Side-chain changes in a minibinder against a Suppressor of fused-like protein

The binder covers an exposed strand edge, plus the helices and loops around it, on a Suppressor of fused-like domain-containing protein from Chloroflexota. All structures and effects on binding here are inferred by computation, not observed in experiments.

Target sequence: MTFNLTQFRAALDAAYVRDDDPTALMFDHYLRWKGSPSFIARPVFQEGMGPMETLVSRHFTVLAYQANPLYTTLCTLGASYRVIPFSRVSFGDERGVRYEYIMHAARANEQQAAELLALVAEYPFVHNVEIGPGYVMPVGEPVAPGSPMEYLYFTYPYLDDSRMYESNPWGEIERPELLIQVLWVLPIYRSEAQFIRIAGMEAFEGRLQERHAQIYDAYDLMRLPLVEG

Starting binder, 78 residues: SKVNVPTKVWYARSGRLFVIFAEVDEDDVDEVIDEAVNAESEQPNTEPIKSITLKDGLAIIILKSGIEDTFNLADRLR

Predicted complex (target, then binder):
Amino acid sequence: MTFNLTQFRAALDAAYVRDDDPTALMFDHYLRWKGSPSFIARPVFQEGMGPMETLVSRHFTVLAYQANPLYTTLCTLGASYRVIPFSRVSFGDERGVRYEYIMHAARANEQQAAELLALVAEYPFVHNVEIGPGYVMPVGEPVAPGSPMEYLYFTYPYLDDSRMYESNPWGEIERPELLIQVLWVLPIYRSEAQFIRIAGMEAFEGRLQERHAQIYDAYDLMRLPLVEG
Amino acid sequence: SKVNVPTKVWYARSGRLFVIFAEVDEDDVDEVIDEAVNAESEQPNTEPIKSITLKDGLAIIILKSGIEDTFNLADRLR
């Protein structure tokens, strides 16, 4: 018997029932939204390499979609296993919020993007911090070889090709027992990270929309900074 | 029908290994496995694959470094 996605889906469904793990629910959501991925990436188990399988779903996977001719879209599957720290209080909702993450990357940067998304998935739990739209995460090194960008910015799940940054109807799963939202993850410069902290999310996104007609353009790791710096 | 086959393994900058699975027509599986095992990579972080075995819904990889792992995309086996 060889491996196939039908068997993977059945195992995810069983985990949802047995372990209250919403990964199957999210996988079904991506299938309806984006169809079958072009490929997937998964971490290999390595003793001593941190607690990936205890902080996120044991089925954690990065789904990759190559429908766009220039950019691969990468999505986390399994980051929504745990409720984001402090979100029950901040949302005033006993469900809190759970996140899955999406970023775009040029074909040459697909591996770096998958690595970054795995770090993002662990980040709120490793550091016990509430993340959400407007949050700026330091990477501590360039996001990819040759790029001076060393930060990640989290924002609303906009439509992929909308120049008006319209809200994405696929950006949320809401059930009586849980709330999963999707966040876009955008590499940014240090000067942009500083600008966001001082001027706020709305000001930064105003500049982003002015400069980049579509969200894909913002994922050019060689784009000019939106602020001096 | 389609089968997911491990095709590439690499080290992240964190030191964590990642594996890519590609969806492949069953008729092409042996060719894809041979290509993955015999691949020469220009990328310095690629980890050479020694063997790939597909058995009973599992993908078992052995790397030339000696690292071995087994993937059921629902559970990780050791």

The binder's second strand pairs with that edge, its L17, V19 and F21 making backbone hydrogen bonds to target V44, R42 and I40. Each trial modifies the incumbent, the best design so far, and is compared with it.

1. R76L is predicted to bind far better. In the binder's terminal loop, R76 hydrogen-bonds to the backbone of target P43 but sits near the like charge of target R42. Leucine instead packs against target I40 and R42, and its backbone bonds to target T61. The pose shifts, bringing binder L77 onto target F27. Trading repulsion for nonpolar packing probably explains the gain, and the change is kept.

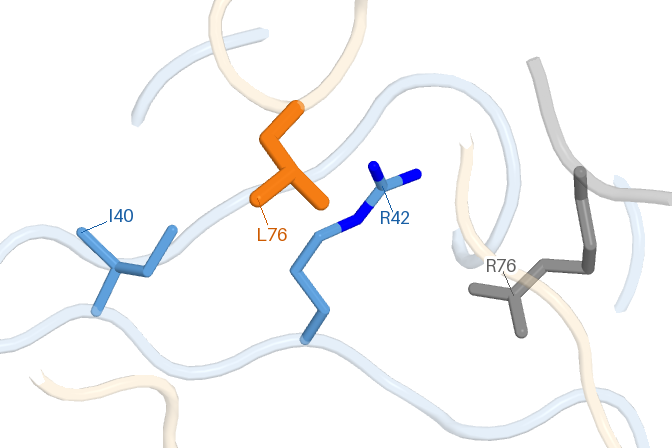
R76L near target I40 and R42, with the old binder overlaid on the new pose, the old side chain gray, the new one orange and target residues blue. Here and below, any dashes link polar atoms that lie close in one sampled model; the text follows the consensus of the predictions, so the two can differ.

2. Y11R+T46D is computed to be favorable. Binder position 11, in the first strand, goes from grazing target E115 to grazing target Q46, while loop position 46 has no stable contact either way. Elsewhere, binder F71 gains packing against target R42. The contacts do not clearly explain the result or single out either change. Both carry forward.

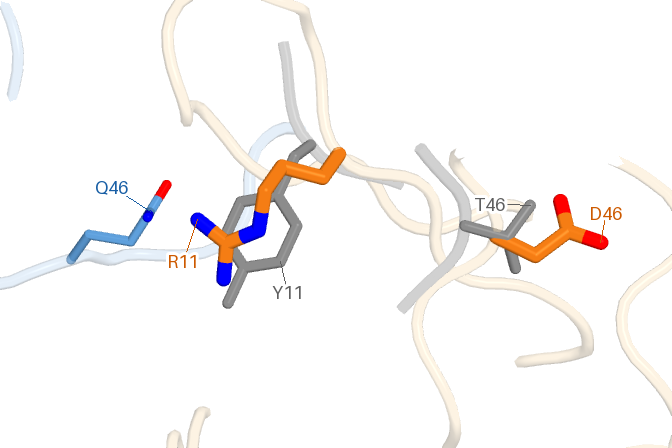
Y11R+T46D, shown with target Q46.

3. D75I+L77A is expected to give a weaker binder. In the terminal loop, binder L77 rests against target F27, I40 and the target's own L77, and alanine keeps none of this. Binder D75 only brushes target R42, and isoleucine makes no lasting contact. The lost leucine is the likelier cause, though it is not tested alone.

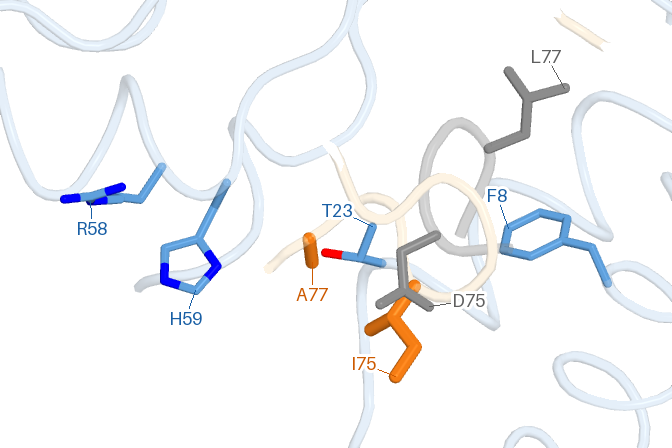
D75I+L77A with target F8, T23, R58 and H59, the old binder overlaid on the new pose.

4. V19G+I67V is predicted to be strongly deleterious. Glycine keeps the backbone bond to target R42 but loses valine's packing against target R42 and V44. In the binder's fifth strand, I67V removes only glancing contacts. The pose shifts, perhaps because flexible glycine loosens the pairing strand, but the two changes cannot be separated.

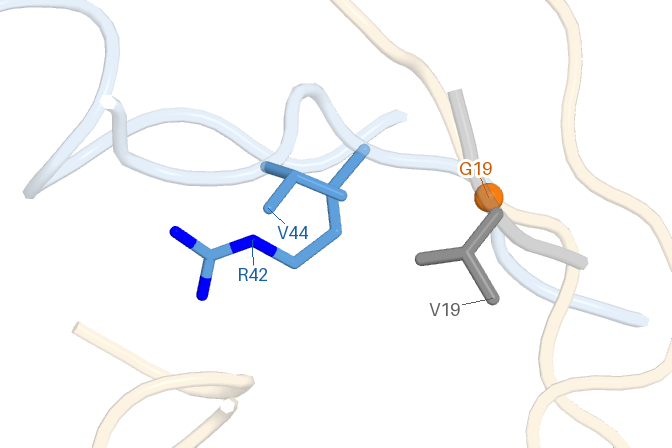
V19G beside target R42 and V44.

5. With F18K, the design is predicted to bind far worse. Binder F18 reaches from the pairing strand to target P43 and the helix residues E115 and A118. The lysine variant adopts a different pose, forming a salt bridge with target E53. This suggests that the original site needs a broad nonpolar side chain, despite the glutamate nearby.

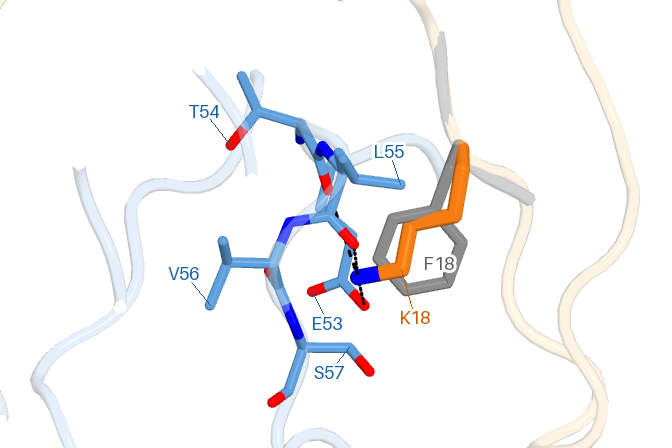
F18K with target E53 through S57, the old binder overlaid on the new pose.

6. W10K is computed to be unfavorable. From the binder's first strand, tryptophan covers target A41, Q111, A114 and E115 and hydrogen-bonds to E115. Lysine retains only the Q111 packing. Binder R13 and S14 pick up hydrogen bonds to target E115, apparently too little to replace the large ring.

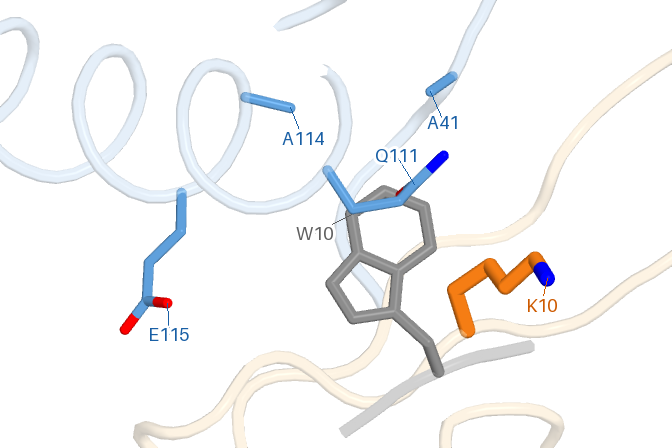
W10K among target A41, Q111, A114 and E115.

7. R78F is predicted to be deleterious. The binder's last residue gives up a salt bridge with target D21 to lie against target F27, while binder L77 loses its packing with target F27 and I40. The ring seems to displace a useful neighbor as well as costing a charge pair.

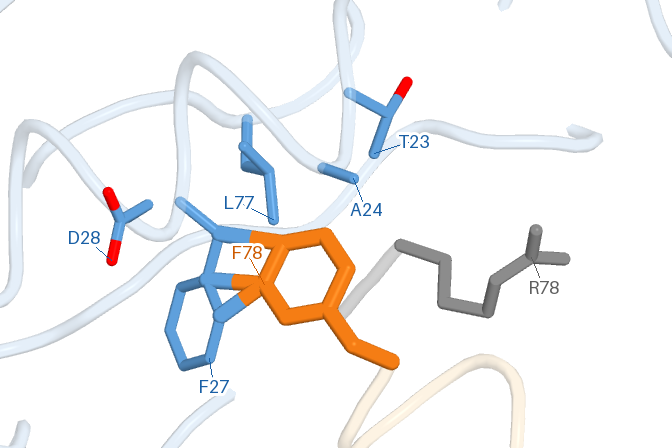
R78F with target T23, A24, F27, D28 and L77, the old binder overlaid on the new pose.

8. The F21W variant is expected to be a weaker binder. Tryptophan preserves the backbone bond and packing with target I40 but loses target R42. The pose shifts, and at the strand's other end the binder loses its hydrogen bonds to target Q46 and salt bridge to target E122. The bulkier ring may pry the strand out of position.

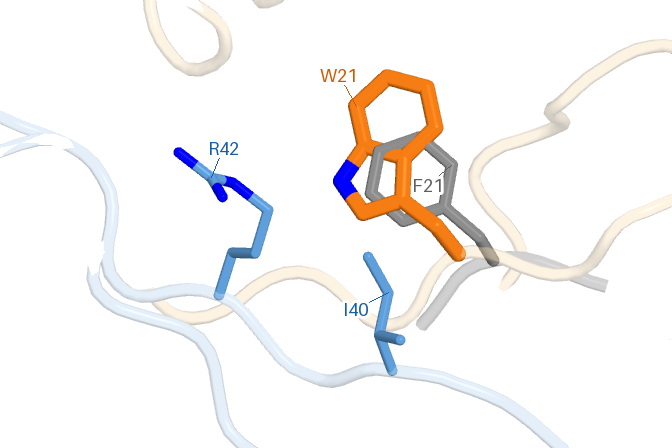
F21W beside target I40 and R42.

9. R16G+D75L is computed to be highly unfavorable. In the incumbent, binder R16 on the pairing strand forms a salt bridge with target E122, while binder D75 hardly reaches the target. The variant cannot be placed reliably, so its contacts are unknown. Losing the charge pair and making the strand more flexible are plausible causes, but D75L may contribute.

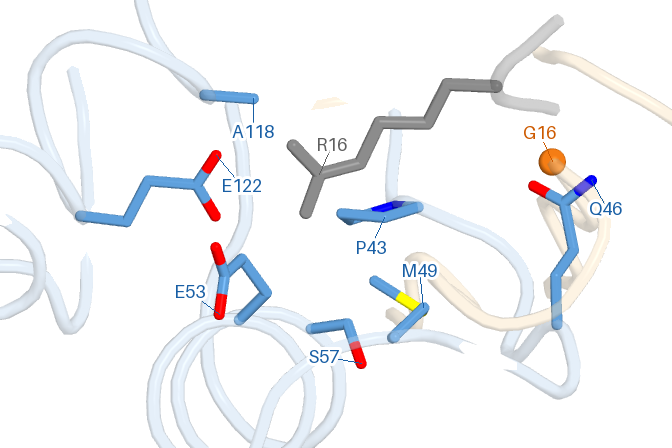
R16G overlaid on the incumbent's pose, with target residues including P43, M49 and E122.

10. W10F+A12S is predicted to bind worse. In the binder's first strand, serine packs against target E115 just as alanine does. Phenylalanine, like lysine before it, keeps only target Q111, and it cannot donate tryptophan's hydrogen bond to target E115. Aromatic character alone appears insufficient, although A12S is not ruled out.

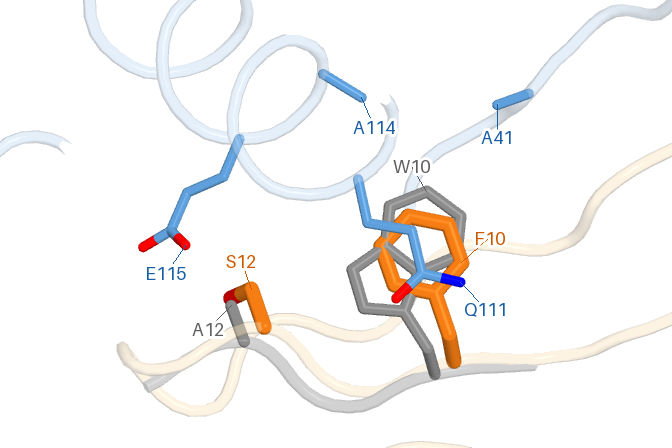
W10F+A12S among target A41, Q111, A114 and E115.

11. F21E+D69G is expected to make a much weaker binder. Glutamate stays paired with target I40 but loses the ring's packing against target R42, and forms no salt bridge in return. In the fifth strand, glycine gives up packing against target V44 and F45 and a hydrogen bond to the F45 backbone. The pose shifts, and either loss could be responsible.

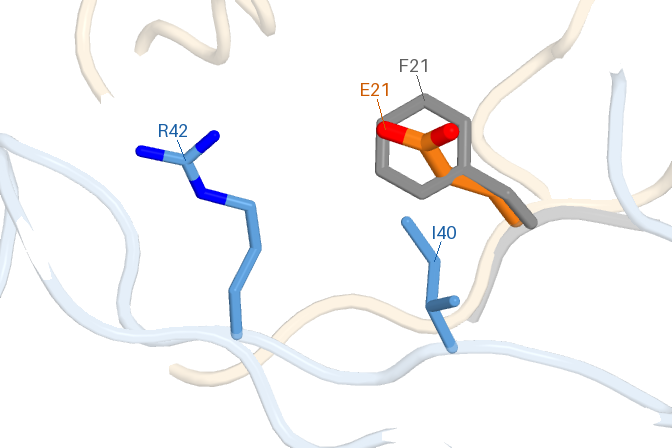
F21E beside target I40 and R42.

12. The pair L17F+F18Y is predicted to be deleterious. On the pairing strand, binder F17 reproduces leucine's contacts with target V44 and Q46. Binder Y18 holds target P43 and A118 but loses E115. A poorly accommodated hydroxyl would agree with F18K, though extra bulk at position 17 may also matter.

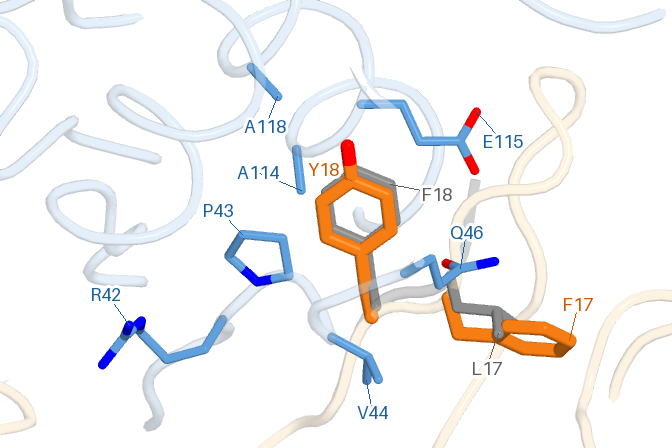
L17F+F18Y with target R42, P43, V44, Q46, A114, E115 and A118.

13. R16I is computed to be unfavorable. Isoleucine packs against target P43 and F45 but cannot form the salt bridge to target E122. The pose shifts, and binder G15 and L17 lose their backbone bonds to target Q46. Here the charge pair appears to be worth more than added nonpolar contact.

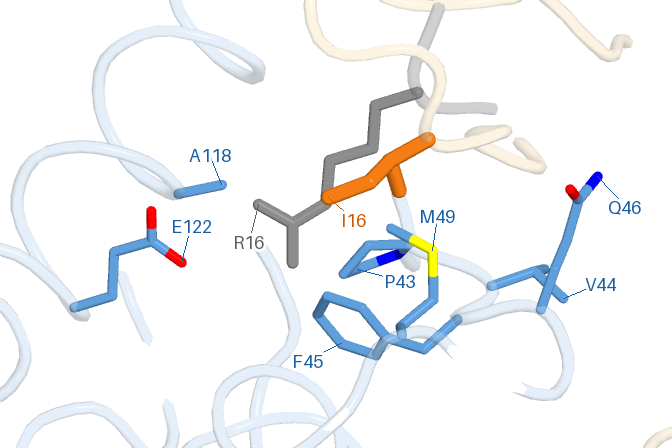
R16I with target residues including P43, F45, Q46 and E122.

14. A22K+D69M is predicted to be beneficial. On the pairing strand, lysine just reaches target S38 and F39, where alanine has no stable contact. Methionine keeps target V44 but drops aspartate's contacts with target F45. Elsewhere, binder R13 gains a bond to the backbone of target V143 and binder R16 packs against target P43, while binder V19 loses its packing. These mixed contacts leave the cause unclear. Both changes are kept.

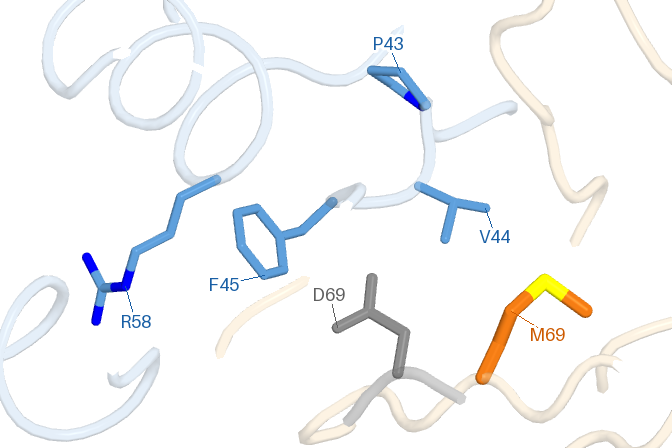
D69M with target P43, V44, F45 and R58.

15. With R13W+F71V, the design is predicted to bind worse. Binder loop residue R13 forms a salt bridge with target E141 and hydrogen bonds to the backbone of target P142 and V143, whereas tryptophan only packs against E141. In the fifth strand, F71V keeps target V44 but loses target R42. Either change could account for the result, and the incumbent stands.

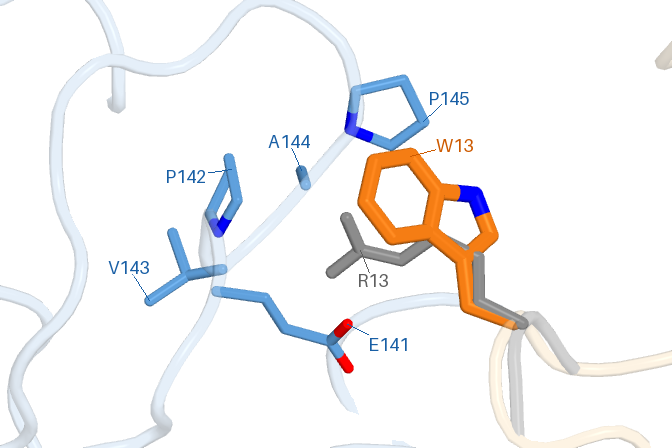
R13W beside target E141 through P145.

The best design comes from trial 14 and carries Y11R+A22K+T46D+D69M+R76L. It is predicted to bind far better than the start, with a confidently modelled interface.

Final sequence: SKVNVPTKVWRARSGRLFVIFKEVDEDDVDEVIDEAVNAESEQPNDEPIKSITLKDGLAIIILKSGIEMTFNLADLLR

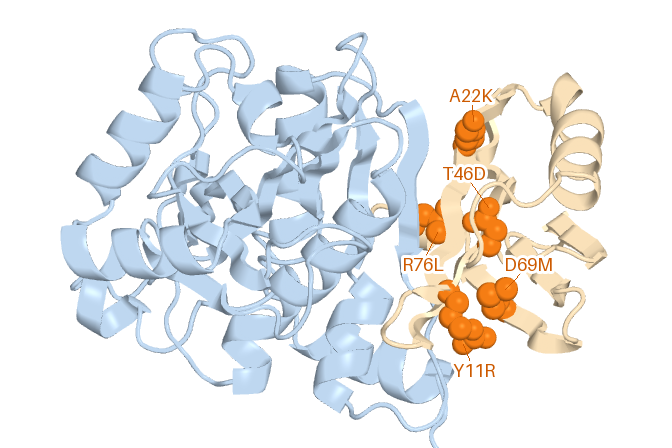
The final complex, with the target pale blue, the binder pale orange and side chains that differ from the start as orange spheres.

The predictions favor a binder strand paired with target I40, R42 and V44, with phenylalanine at binder positions 18 and 21 and tryptophan at 10 against the adjacent target helix. They favor leucines at binder 76 and 77 over the nonpolar patch around target I40 and F27. Arginine is preferred at binder 16 and 78, and probably 13, facing target E122, D21 and E141 respectively. They argue against positive charge beside target R42 or at binder 18, extra bulk at binder 21, trading those salt bridges for nonpolar contact and, less certainly, new glycines in the pairing strand.